Substitutions in a nanobody directed at a thioredoxin domain-containing protein

The target is a thioredoxin domain-containing protein from Dothideomycetes.

Target sequence: MAQPIPIQSPLHLRALLSSTPVVVADFHATWCGPCHAIAPIFSQLSTTNSTPSSIVFVKIDVDAQKEIAREYGVSAMPTFLVFKEGTVVETVRGANVPALKVVVERARAWGEEISRAKKSREEERKKAEETKKSGEGEEVKGEETTVSGSYGISKGSGWKMSLS

Starting nanobody, numbered sequentially rather than by an antibody scheme: QVQLQESGGGLVQAGGSLRLSCAASRSNLSIYKTNWYRQPPGMQRELVATIYSNGKTEYADSVKGRFTISRDRARNTVYLQMNSLKPEDTGVYYCNAGIYDASLGLVRDYWGQGTQVTVSS

Structure prediction before any mutation:
Amino acid sequence: MAQPIPIQSPLHLRALLSSTPVVVADFHATWCGPCHAIAPIFSQLSTTNSTPSSIVFVKIDVDAQKEIAREYGVSAMPTFLVFKEGTVVETVRGANVPALKVVVERARAWGEEISRAKKSREEERKKAEETKKSGEGEEVKGEETTVSGSYGISKGSGWKMSLS
Amino acid sequence: QVQLQESGGGLVQAGGSLRLSCAASRSNLSIYKTNWYRQPPGMQRELVATIYSNGKTEYADSVKGRFTISRDRARNTVYLQMNSLKPEDTGVYYCNAGIYDASLGLVRDYWGQGTQVTVSS
């Protein structure tokens, strides 16, 4: 069961943001009545939609994580933030179940799209490396070779394509 | 719409006492918690004391045993009794409350304007 991950520190959140295409965060407090009312729905959405390579769900206790709450300007609970590749792209404030479901559906689609794009780029990189390795038969002469800016560049030197 | 008003600040000598008050502008509020914060000169705002709707209280270590937070439900007012004051207690004291907004299904933070407390040696 992929329950929401309790965030334990700012570094914990940053690690998840850097490793996961989409993160959906529930900012809550133990004394917050509306937070308790919507928590079961958020847990169900997490169980239904979590995929580690695409989208994960986290929960952030604003009293335990004051620095994180301050960083993202959270002054009302519950607040739900959707991070797309580490950047906040959606905000839902309050125990608004219909709005939360819509945002999570969108977030899941973004996570799947990003995950597919990463998979495609990794396959292209592996093919380029295999081609380059099988073509190693000549000594490096020290001449510079410039490759124009097309995707799928086969050079393995210090400006390899990485991100998206 | 909701306003919090602090009062009771002032100048006091070390060892003295002050009682701060935080009054909400309306009755019939569902207040989940009330905090006192302070901002010493040149420093970040820091939490001093909390009272929850169930009466539970919490205090910063630096004020335990000297400060007491309490509530008068009839007057819709929260107090901070400050005893054995020290120069390091100097700062602007802010009242902050988490109040339920039924129309949005959330608890929103409200802040007072602050009241100055100056403790001279």

All structures and binding effects described here are computational predictions, not experimental measurements.

The first trial, L104G in the binder's CDR3, leaves predicted binding about the same. The leucine only grazes target residues R93, G94 and A95, and glycine does likewise, which suggests that the side chain contributes little to the interface. The starting design remains the incumbent, the best design so far and the basis of the next trial.

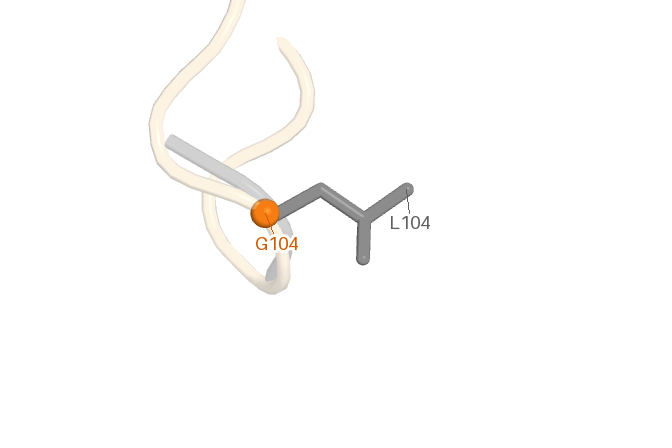
L104G, with the old side chain in gray and the new in orange; target residues, blue in close-ups, are too distant to be drawn here. Each close-up shows one of several predicted models, with close polar atoms joined by dashes; the text follows the consensus of the predictions, so the two can differ.

Following L106R, also in CDR3, the complex shows severely impaired predicted binding. The leucine rests against target A76, R93 and G94, whereas the arginine variant cannot be placed on the target with confidence. A longer, positively charged side chain is plausibly a poor match for a site bordered by the target's own arginine.

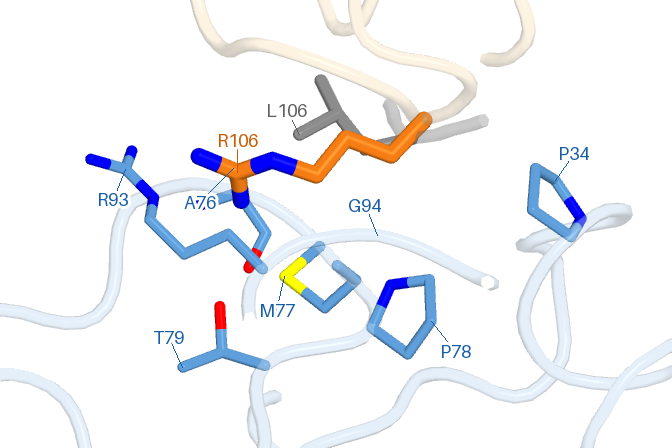
L106R laid onto the earlier design's pose, with target residues including A76, R93 and G94.

If we instead introduce L106Y, we see much looser predicted binding. No reliable arrangement of the complex emerges to compare with leucine's contacts at target A76, R93 and G94. Since tyrosine is uncharged, charge alone cannot explain both results, and the size and shape of leucine probably matter.

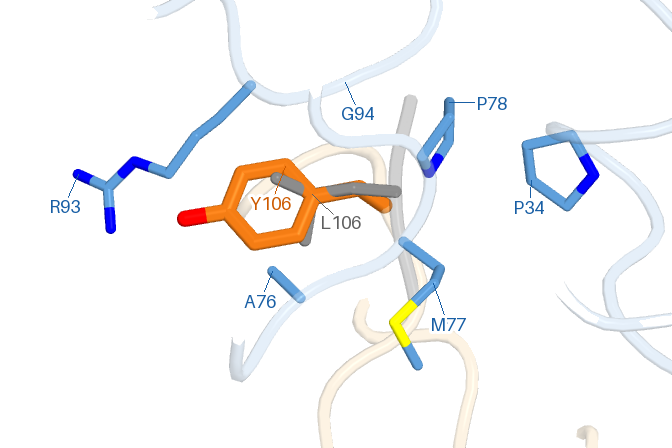
L106Y among target residues P34, A76, M77, P78, R93 and G94.

For this binder, L104T is predicted to hinder binding greatly. Leucine's faint contact with target R93, G94 and A95 gives way to an uncertain binding mode. The contacts do not explain this, given that glycine is tolerated. One possibility is that threonine, which branches close to the backbone, disfavors the conformation of the loop.

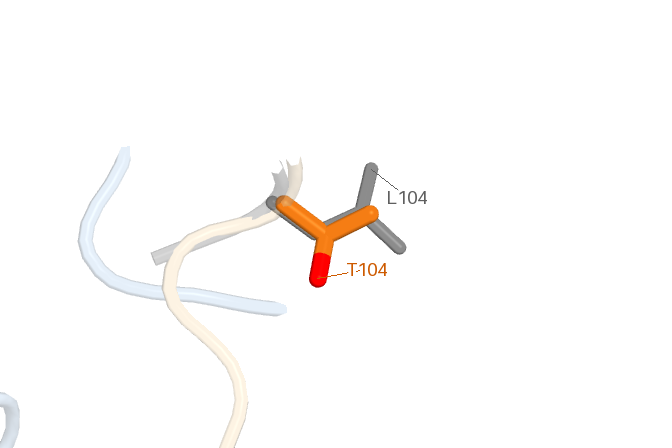
L104T, with no target residue near enough to be drawn.

Introduced into CDR1, K33Y is a large setback for predicted binding. The lysine lies against target W31 and forms a salt bridge with target D63, while the variant has no dependable modelled position. Lysine offers a hydrocarbon stem to the indole ring and a positive tip to the carboxylate, and tyrosine presumably cannot fill both roles.

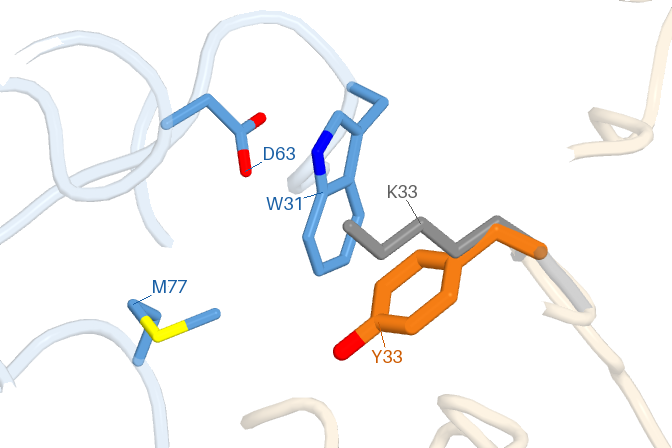
K33Y laid onto the earlier design's pose, with target W31, D63 and M77.

The computed change in binding for R108P, in CDR3, is a large decrease. The arginine only brushes target S75 and A76, yet with proline the complex is no longer modelled confidently. Such slight contacts hardly account for the loss. Proline may instead distort the backbone between binder V107 and D109, which form main-chain hydrogen bonds with target M77 and S75, respectively.

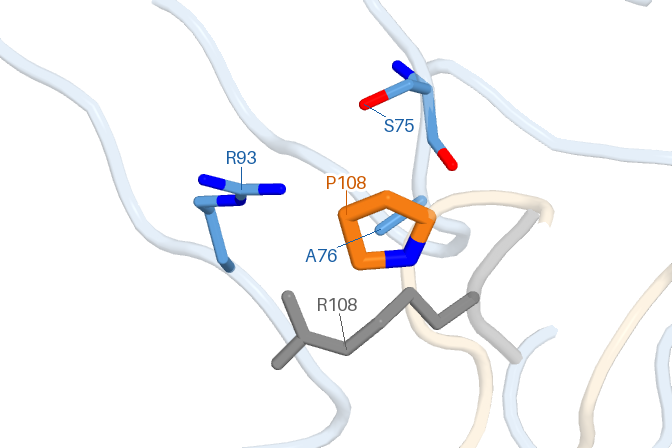
R108P laid onto the earlier design's pose, with target S75, A76 and R93.

Following G105W in CDR3, the complex shows greatly improved predicted binding. Glycine contributes a backbone hydrogen bond to target A95. Tryptophan keeps that bond and adds side-chain packing against target A95 and N96. The gain probably comes from the broad indole ring covering a stretch of target loop that glycine leaves exposed. G105W is carried forward in the new incumbent.

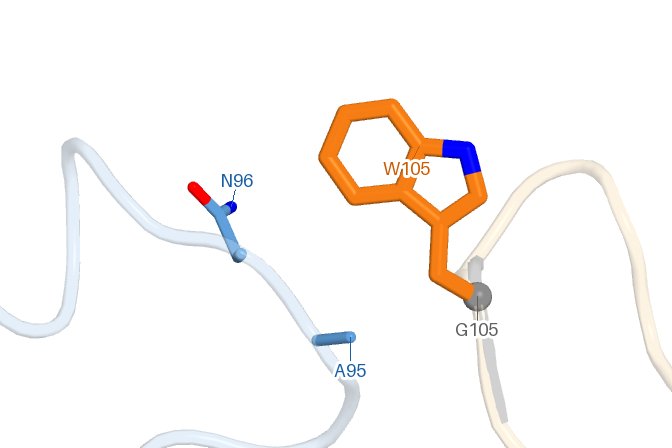
G105W beside target A95 and N96.

If we next introduce L106W, we see looser predicted binding than in the incumbent. Tryptophan meets the same target residues as leucine, namely A76, R93 and G94. Elsewhere, binder R108 gains contact with target A76, but binder W105 loses its contact with target N96. The larger ring seems to be accommodated at its neighbor's expense, consistent with a site that suits leucine better than any bulkier residue tried.

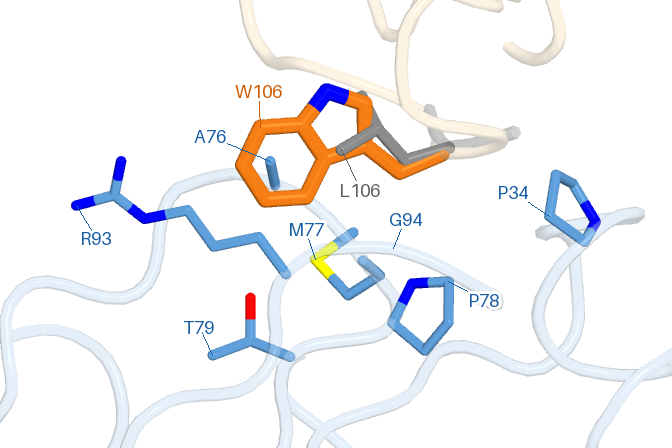
L106W, with the old binder laid onto the new pose and target residues including A76, R93 and G94.

For this binder, D109P in CDR3 is predicted to help binding. The aspartate's backbone forms a hydrogen bond with that of target S75, and proline gives up this bond to rest against S75 instead. Packing by the ring, a stiffer loop or removal of the negative charge may outweigh the lost bond. The incumbent now carries G105W and D109P.

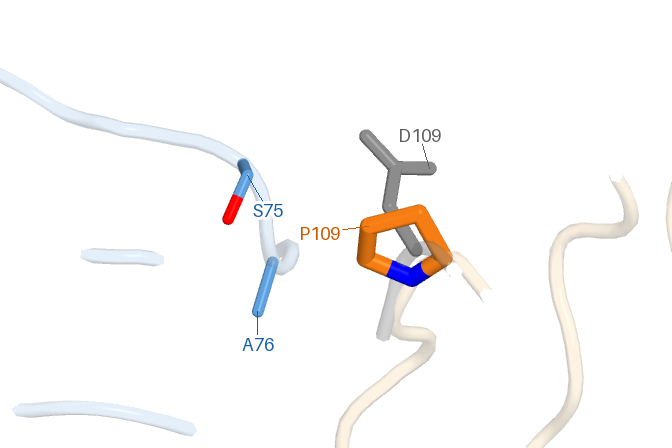
D109P beside target S75 and A76.

Introduced into this incumbent, L104P is a major setback for predicted binding. Leucine's marginal contact with the target offers no explanation, and the variant's placement is too uncertain to interpret. Taken with the glycine and threonine trials, the result suggests that position 104 needs backbone freedom more than it needs a side chain.

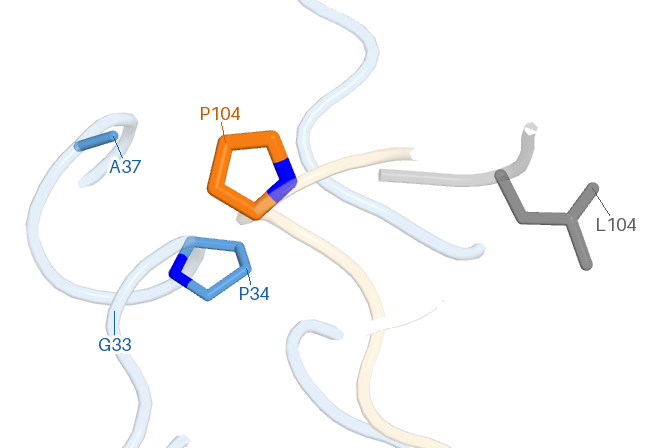
L104P laid onto the earlier design's pose, with target G33, P34 and A37.

The computed change in binding for V107L, in CDR3, is a decrease. Both residues sit against target W31, C32 and P34 and form a backbone hydrogen bond with target M77. The variant even gains contacts, between binder L106 and target M77 and between binder P109 and target A76, so the contacts do not explain the decline. The shorter valine may simply fit this spot with less strain.

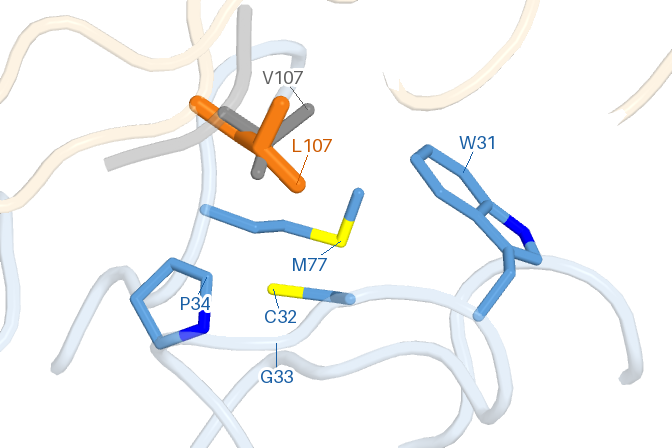
V107L among target W31, C32, G33, P34 and M77.

Following P109G, the complex shows impaired predicted binding. Glycine restores the backbone hydrogen bond with target S75 but loses proline's packing against that residue. Aspartate and glycine both make the bond and both fare worse than proline, so the advantage more likely lies in the ring's contact or rigidity than in the removal of charge alone. The incumbent keeps P109.

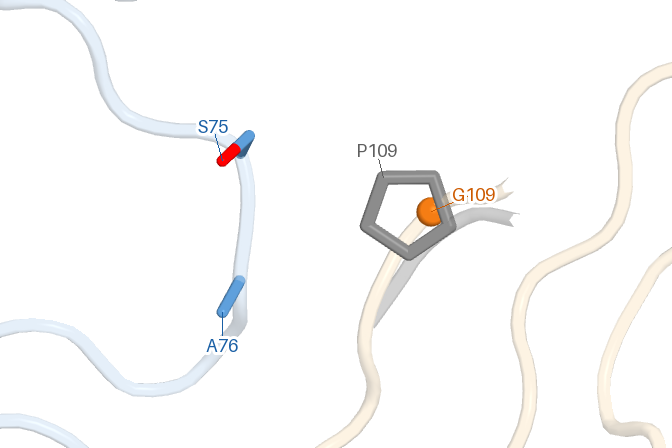
P109G beside target S75 and A76.

If we introduce Y52H in CDR2, we see looser predicted binding. Tyrosine and histidine each lie against target W31, so no lost partner accounts for the difference. The smaller, more polar imidazole probably offers the tryptophan a poorer surface than the tyrosine ring does.

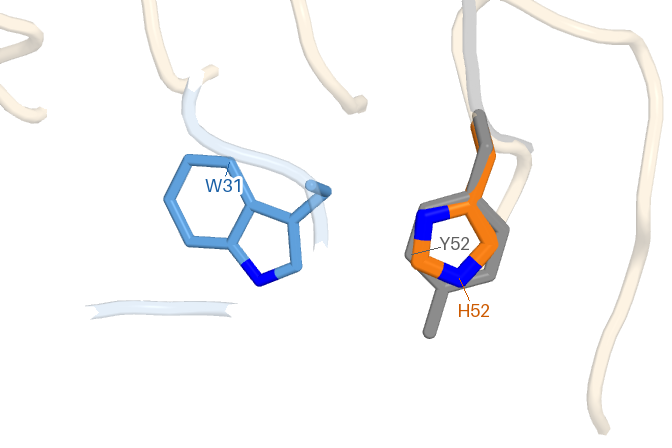
Y52H beside target W31.

For this binder, G98F in CDR3 is expected to help binding. Glycine has no persistent contact with the target, whereas phenylalanine reaches target W31 and M77. Binder V107 loses its contact with W31 in the process. The phenyl ring appears to fill vacant space beside these largely nonpolar side chains, which would more than repay that loss. G98F joins the incumbent.

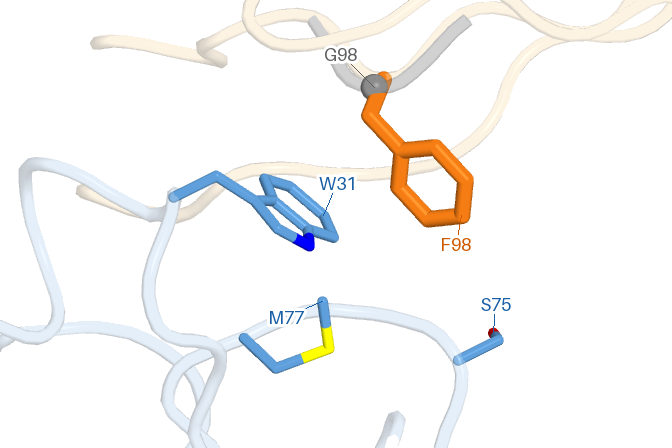
G98F with target W31, S75 and M77.

Introduced into this incumbent, K33S is a setback for predicted binding. Lysine's salt bridge with target D63 disappears, and its packing against target W31 dwindles to a glancing contact. As both a small polar residue and a large aromatic one fare worse here, the position seems to depend on lysine's combination of reach and charge. K33 is retained.

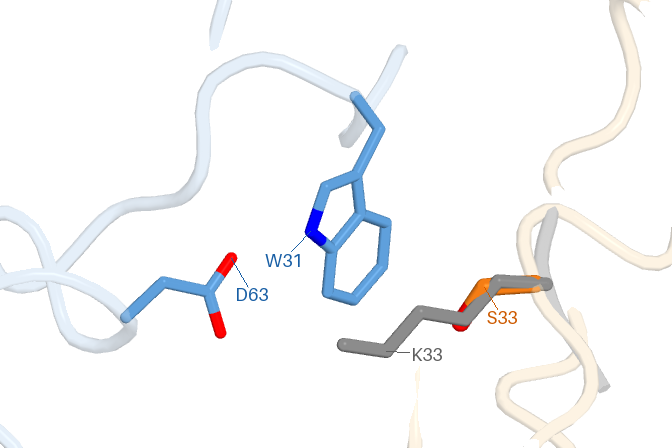
K33S with target W31 and D63.

The best design overall carries G98F, G105W and D109P, all in CDR3. It is predicted to bind far better than the starting nanobody, and its interface is modelled with confidence.

Final sequence: QVQLQESGGGLVQAGGSLRLSCAASRSNLSIYKTNWYRQPPGMQRELVATIYSNGKTEYADSVKGRFTISRDRARNTVYLQMNSLKPEDTGVYYCNAFIYDASLWLVRPYWGQGTQVTVSS

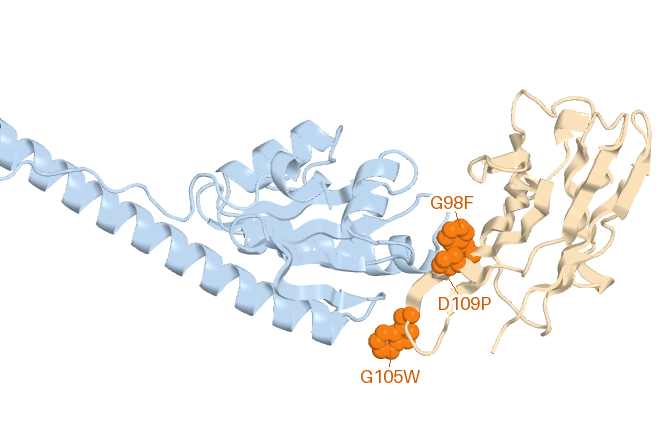
The whole final complex, with the target in pale blue, the binder in pale orange and the side chains introduced by G98F, G105W and D109P as orange spheres.

The predictions favor a binder that surrounds target W31 and its neighbors with aromatic side chains. Binder Y32 lies along target W31 to P34, Y52 meets W31, F98 spans W31 and M77, and Y100 covers P34, although Y32 and Y100 are not tested by substitution. Among these rings, lysine is preferred at binder position 33, where it both touches target W31 and pairs with D63.

Along the rest of CDR3, the predictions favor nonpolar side chains matched to the available space, supported by backbone hydrogen bonds from binder W105 to target A95 and from binder V107 to target M77. Tryptophan suits position 105 against target A95 and N96, leucine suits 106 against A76, R93 and G94, valine suits 107 against C32 and P34, and proline suits 109 against S75. Added bulk is thus favored at the former glycines 98 and 105, but not at the already engaged positions 106 and 107. The other changes to avoid, on these predictions, are histidine at 52, tyrosine or serine at 33, threonine or proline at 104, and proline at 108. The last two positions scarcely touch the target, but they probably help the loop hold the shape that presents its other residues.